The target is a protein from Nitrospirota that contains an RNA 2-O ribose methyltransferase substrate binding domain. Its site is a mostly helical surface with a few loop residues, and a 78-residue minibinder meets it with its first and fourth helices.

Target sequence: MPTSDFSSFAELTAAQSSRIKRLLKEKQVRDADQVFVMEGAKPIRELLRVKSPAIEAVVVTQPYLDTCEPAVRRSLEAQRVYLCRNTLFEKLSDATSSQGILAVIKKPAWEQAGIFKRPQMLGIYGECLQDPTNVGTIIRTAAAFGLDGLWLSADSADVFNPKIVRATAGTLLKLPVFIVKDAGNLARFQCTLLAADSSGKHARRLDEITSIPAKTIIAVGNESRGLSSDTLRAAAIRFHIPISQDAESLNVAASAAVAAYYFSRLPRE

Starting binder: GERAKRELRRAYREVLERLYELMDGQIERALRVLEEFNRKYPFPEADYEQAKRLIRAGDKNDLGILFVKVLVRALRRL

Folding the sequences together gives this model.
Amino acid sequence: MPTSDFSSFAELTAAQSSRIKRLLKEKQVRDADQVFVMEGAKPIRELLRVKSPAIEAVVVTQPYLDTCEPAVRRSLEAQRVYLCRNTLFEKLSDATSSQGILAVIKKPAWEQAGIFKRPQMLGIYGECLQDPTNVGTIIRTAAAFGLDGLWLSADSADVFNPKIVRATAGTLLKLPVFIVKDAGNLARFQCTLLAADSSGKHARRLDEITSIPAKTIIAVGNESRGLSSDTLRAAAIRFHIPISQDAESLNVAASAAVAAYYFSRLPRE
Amino acid sequence: GERAKRELRRAYREVLERLYELMDGQIERALRVLEEFNRKYPFPEADYEQAKRLIRAGDKNDLGILFVKVLVRALRRL
């Protein structure tokens, strides 16, 4: 017997499910519609709590509705909510850990120039970061240290692909992320690049840098090749993180995290 | 059947609403409520232990996520 709670939400249509599948798989559909798919009870609950205008629609299963907090259930009533059978939902989500809720979210519209008008800023430039796990970790790290933004070269992973969205959850809506052609495009903003250079030949030790310019971007490079020669030449300072002689090089996301923590605590020039 | 599934969903909804309320400062009562529920609707042992940990931690979000998993499995067996 359907309850009044169950009958309150329209059933997800075949057209809607087809659109969600395309949004998950196809960057061009996400770009055309300026939306992406977010899955997970935690990040969506936070958006519901603050009544975020980013939510376009929410898709839920009945087991999710039966187990969510009453406050969440009430918040869903103010949204466009569609009910989805579990079997269909599993086809729309990561099959290993479906939580019974996903949302179509509007991409944030960030003002890039405004960030550089601030008296101080600190950001990260990622060059050719192709592993979604590293990009997701860098996004969460940048947000955790209160950095002003992340700039990614165009050949980096799409931050709105499902793996990155899942790894970053609601953080992706809080950290400004921009796509740029290369480090040269950043030069127009008159910021200073501090480039991670694992070779160490012309790089200062991280701990020898005791202040940074007011407008600074930390540059980190491709997982295998590091930063391009052009980016290294554009950097005002090259730095390396000293590690044990027996250790392999740090993963790029770990390097970014150490640098972001260290530089975020330094006085500005 | 459908009636059994509706009754199971209702039981899960009711127990979780009570657990969520009790977790705001009555952890020992919440643990007893979970124990009583588990006798009638048994969890796999690992999930029951995890539910207790989440109640003690006051983690309503992860408790709800765990219960989705357990409920979906239970519904499939009906």

The site centres on the target's stretch from Thr61 to Arg73, with Ala41, Lys42, Arg45 and the Gln99 loop also taking part. Every structure and every effect on binding described here comes from computation, with nothing measured. Each variant makes one swap in the binder and is compared with the parent, meaning the best design so far.

Q: The binder's Arg13, on helix 1, forms salt bridges with target Asp5 and Asp66 and lies near target Arg73. Might you tell me whether Arg13Asn makes a weaker binder?

A: Yes, a far weaker one is predicted, and no reliable bound arrangement emerges. Short, neutral asparagine probably cannot replace a long, positive side chain beside these acidic residues.

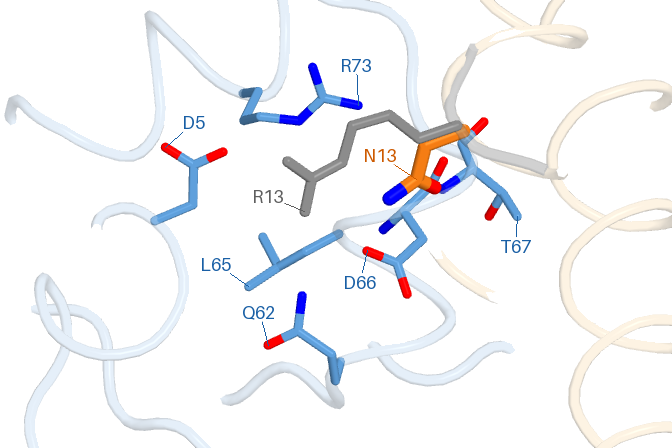
Arg13Asn laid onto the parent's pose, with the old side chain gray, the new one orange, and target residues including Asp5, Asp66 and Arg73 blue. The close-ups each come from a single predicted structure, whose polar contacts are dashed; the description keeps to bonds found in a majority of the models.

Q: On helix 4, Asn61 rests against target Lys42 and Arg45, hydrogen bonding to the latter. How does Asn61Glu alter recognition of the target?

A: Predicted recognition improves greatly. Glu61 keeps both neighbours and forms a salt bridge with Arg45, so a negative charge seems to suit this basic patch. Binder Tyr20, Ile65 and Val68 also gain contacts with target Pro70, Lys42 and Pro63, respectively. This variant becomes the parent.

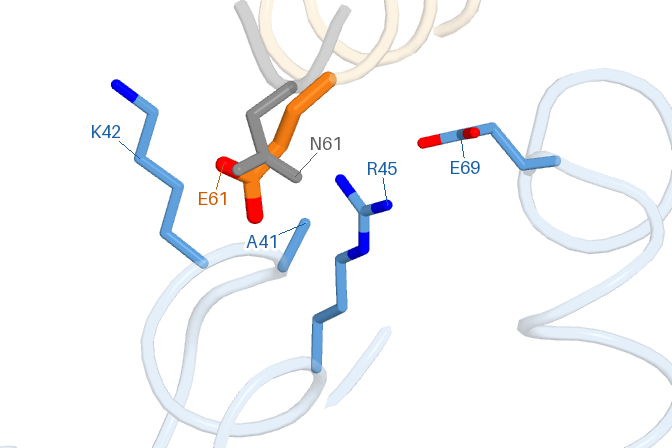
Asn61Glu with target Ala41, Lys42, Arg45 and Glu69.

Q: Next door, the binder's Asp62 makes a salt bridge with target Lys42. Can you tell me what Asp62Phe does to affinity?

A: It sharply lowers the expected affinity and leaves the binder's placement uncertain. The likely cause is that a bulky, nonpolar ring offers the lysine no opposite charge.

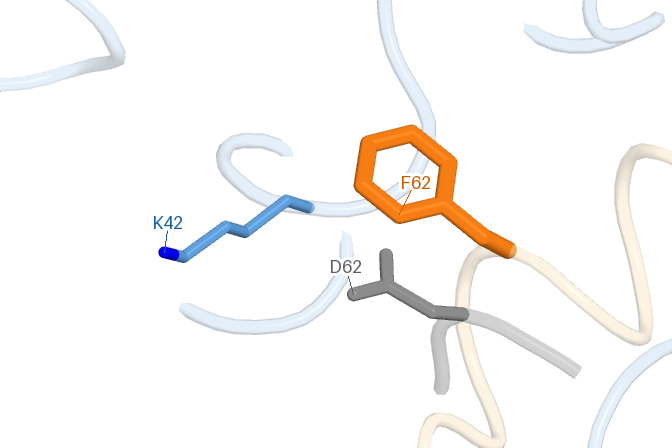
Asp62Phe beside target Lys42.

Q: Tyr20, on helix 1, hydrogen bonds to the backbone of target Thr67 and lies against Cys68, Glu69 and Pro70. Would Tyr20Trp disrupt binding?

A: Yes, modelled binding suffers. Tryptophan keeps the packing without the hydrogen bond. Binder Lys60 loses touch with target Glu69, and binder Val68 trades target Thr67 for Tyr64, suggesting that the larger ring nudges the interface out of place.

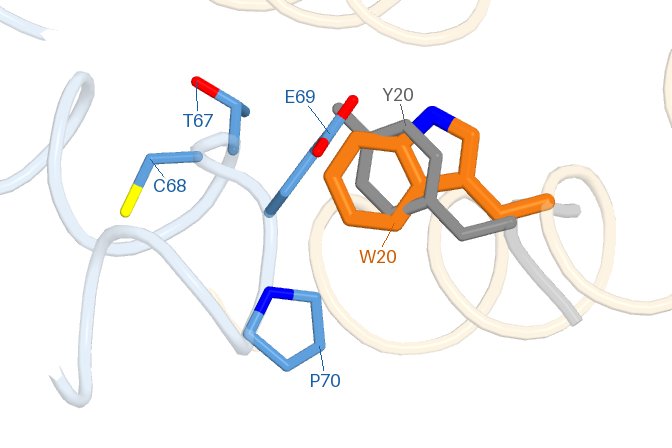
Tyr20Trp with target Thr67, Cys68, Glu69 and Pro70.

Q: The parent's Glu61 touches target Lys42 and pairs with Arg45. I was wondering, does Glu61Asp weaken the binder?

A: Yes, it is predicted to be weaker. Aspartate retains the packing and the salt bridge, but its charge now sits near target Glu69, and binder Tyr20 loses target Pro70. Glutamate's extra carbon may let it reach the arginine while avoiding that repulsion.

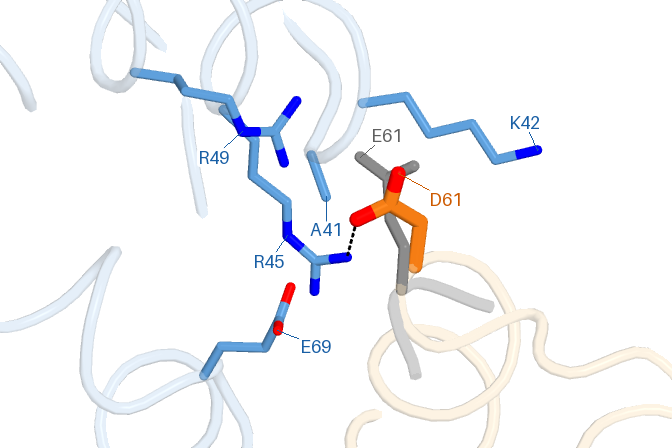
Glu61Asp among target residues including Lys42, Arg45 and Glu69.

Q: Leu16, on helix 1, leans on target Thr67. How does Leu16Ile change the way the binder recognises the target?

A: Computed recognition improves, and Ile16 is carried forward. It still touches Thr67, while binder Val68 shifts from that residue to target Tyr64. Isoleucine's branching may fit better, though the contacts do not clearly explain the gain.

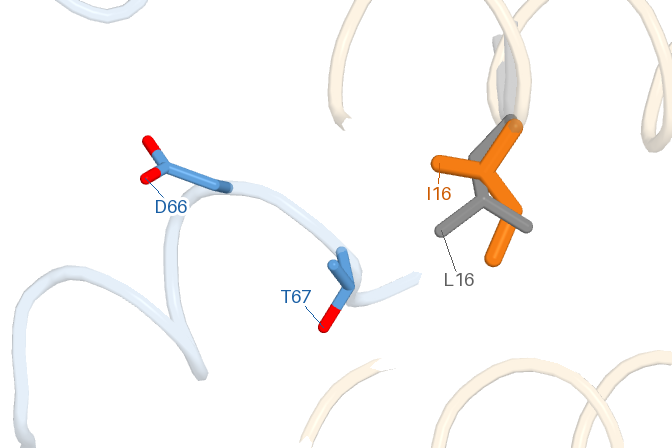
Leu16Ile beside target Asp66 and Thr67.

Q: With Ile16 now set against target Thr67, what does Ile16Gln do to affinity?

A: Predicted affinity falls steeply, and the complex cannot be modelled with confidence. A polar amide is probably a poor substitute for a hydrophobic side chain where the two surfaces meet and water is scarce.

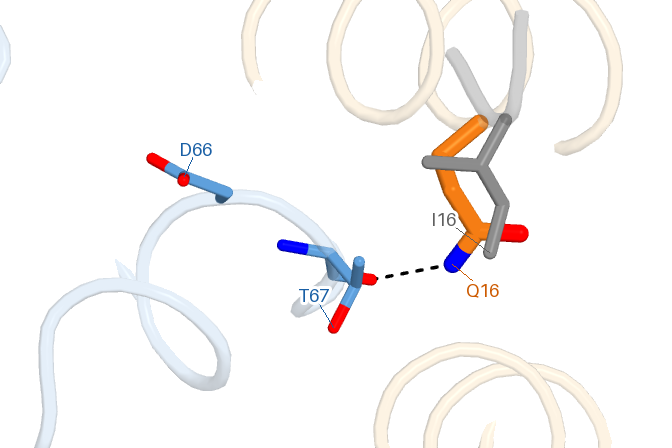
Ile16Gln beside target Asp66 and Thr67.

Q: In this parent, Arg13 hydrogen bonds to the backbone of target Pro2 and touches the target's Pro2, Thr3, Asp66 and Arg73. Would Arg13Tyr disrupt binding?

A: Yes, severely, according to the prediction. Tyrosine still meets Pro2, Asp66 and Arg73, but loses Thr3 and the hydrogen bond. As with asparagine, the missing positive charge near Asp66 is a plausible cause.

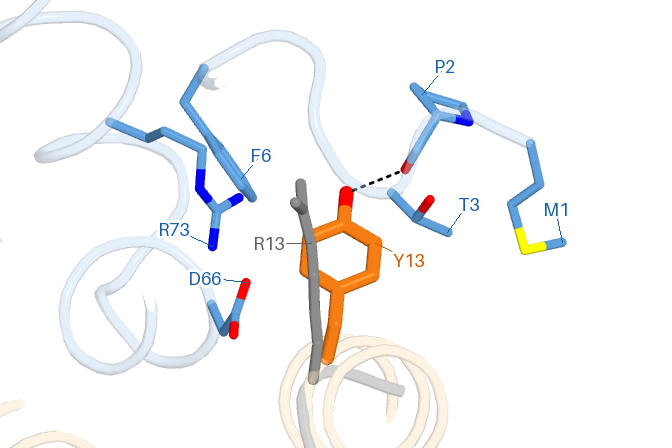
Arg13Tyr with target residues including Pro2, Thr3, Asp66 and Arg73.

Q: The binder's Val68, on helix 4, contacts target Tyr64. Could you tell me if Val68His makes it a weaker binder?

A: Not weaker; it is predicted to be stronger, in fact. Histidine keeps Tyr64, adds target Pro63 and Gln99, and hydrogen bonds to the Gln99 backbone. Elsewhere, binder Ile65 gives up Gln99 and binder Arg13 picks up target Phe6. A ring that can both pack and hydrogen bond seems well suited to this meeting of helix and loop. His68 joins the parent.

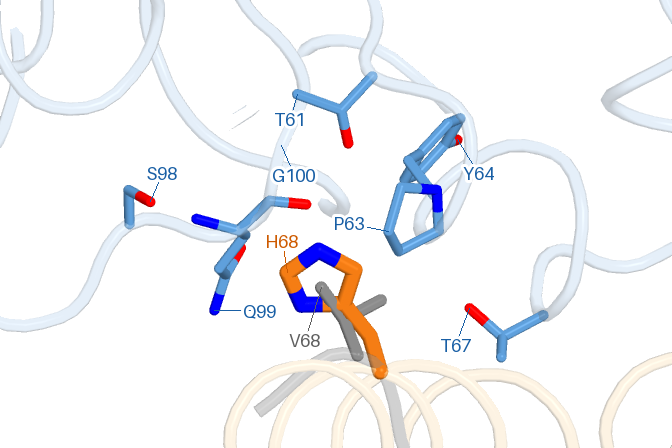
Val68His with target residues including Pro63, Tyr64 and Gln99.

Q: Binder Tyr20 still bonds to the target's Thr67 backbone and covers Cys68, Glu69 and Pro70. How does Tyr20Asp alter recognition?

A: Predicted recognition is about unchanged, and the parent keeps tyrosine. Aspartate packs only against Pro70 and brings a like charge near Glu69. However, binder Tyr12 and Leu71 both gain contact with target Thr67, which may compensate. The tyrosine's hydrogen bond therefore looks dispensable.

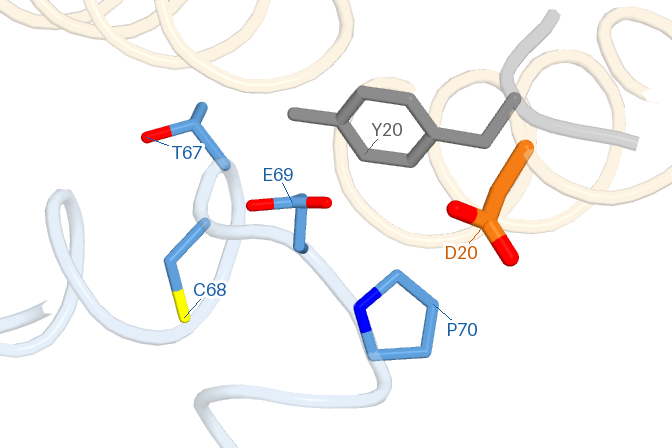
Tyr20Asp with target Thr67, Cys68, Glu69 and Pro70.

Q: Arg10, on helix 1, has no lasting contact with the target. What does Arg10Leu do to affinity?

A: It leaves computed affinity much as it was, so the swap is not kept. Leucine finds no steady partner either, which probably explains the tolerance.

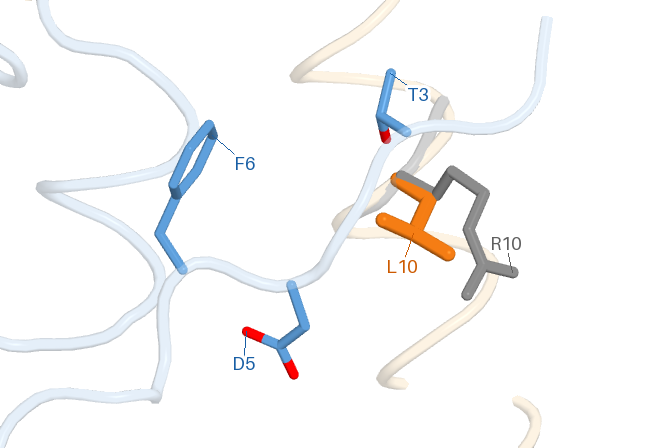
Arg10Leu with target Thr3, Asp5 and Phe6.

Q: Lys60, on helix 4, lies against target Glu69. Would Lys60Ala disrupt binding?

A: No, modelled binding looks undisturbed, and the parent stays. Alanine also touches Glu69. The lysine makes no salt bridge there despite the opposite charges, so there may be little to lose.

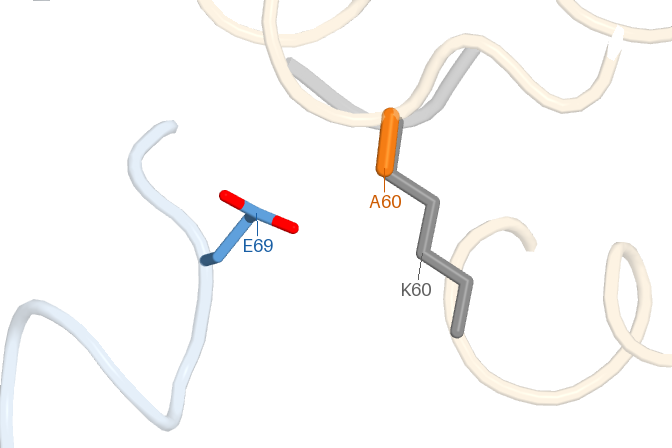
Lys60Ala beside target Glu69.

Q: The binder's Arg13 now rests on target Phe6 and Asp66, close to the like charge of Arg73. I wonder, does Arg13Lys make a weaker binder?

A: Not weaker, just about equivalent in the prediction, and arginine is retained. Lysine loses Phe6 but stays against Asp66 and near Arg73. A long, positive side chain appears to be what matters.

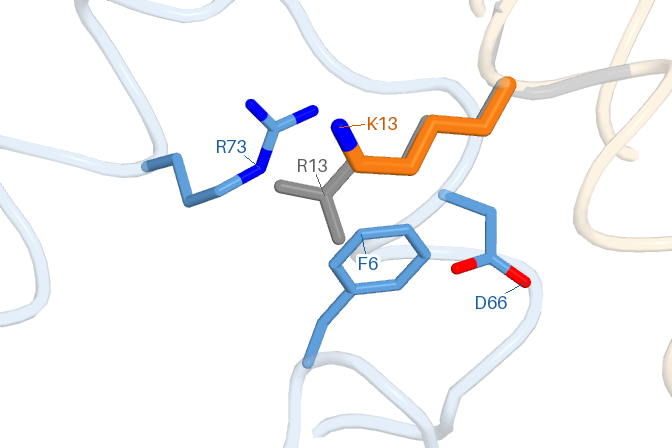
Arg13Lys with target Phe6, Asp66 and Arg73.

Q: Leu75, on helix 4, only grazes target Pro63 and Asn86. How does Leu75Met affect recognition?

A: Computed recognition is essentially the same, so leucine remains. Flexible methionine settles against Pro63, but this contact is perhaps too peripheral to matter.

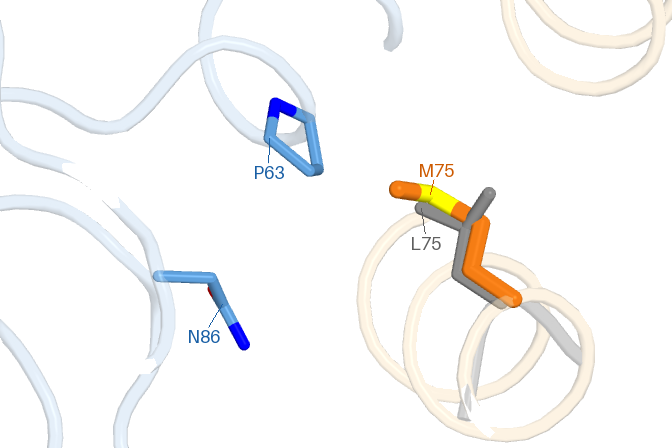
Leu75Met with target Pro63 and Asn86.

Q: Given that binder Arg13 touches target Phe6 and Asp66 and sits near Arg73, what does Arg13Glu do to affinity?

A: It greatly lowers predicted affinity. Glutamate still lies against Asp66, placing two negative charges together. That repulsion probably outweighs any relief from removing a positive charge near Arg73.

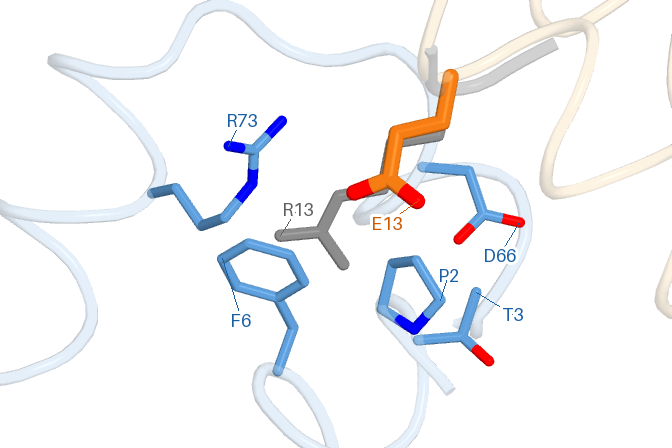
Arg13Glu with target residues including Phe6, Asp66 and Arg73.

The best design overall is Leu16Ile/Asn61Glu/Val68His, which is predicted to bind far better than the starting binder.

Its sequence: GERAKRELRRAYREVIERLYELMDGQIERALRVLEEFNRKYPFPEADYEQAKRLIRAGDKEDLGILFHKVLVRALRRL

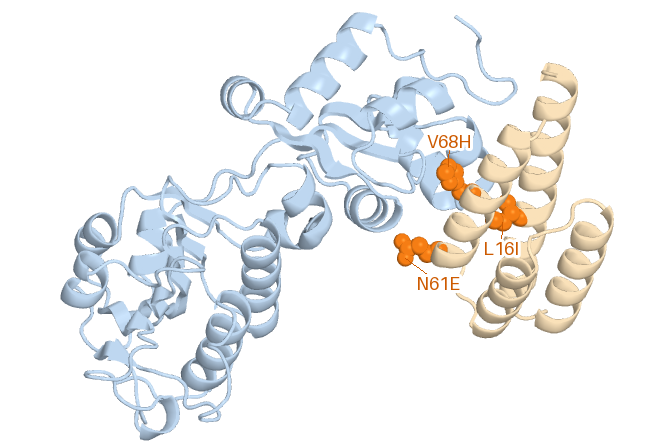
The whole final complex, with the target pale blue, the binder pale orange and the side chains that differ from the start as orange spheres.

On the binder's first helix, the predictions favor arginine or lysine at position 13, beside target Asp66, and a hydrophobic side chain at 16, against target Thr67, with isoleucine ahead of leucine. On the fourth helix, they favor glutamate at 61 and aspartate at 62, paired with target Arg45 and Lys42, and histidine at 68, reaching the target's Gln99 backbone.

Other modelled contacts support these, though no swap tests them. Binder Arg9, Glu17 and Arg76 form salt bridges with target Asp66, Arg73 and Glu90, respectively, while binder Ile65, Phe67, Leu71 and Val72 supply nonpolar packing.

The predictions tolerate leucine at binder position 10, aspartate at 20, alanine at 60 and methionine at 75. They weigh against tryptophan at 20 and shortening glutamate to aspartate at 61, and most heavily against asparagine, tyrosine or glutamate at 13, glutamine at 16 and phenylalanine at 62.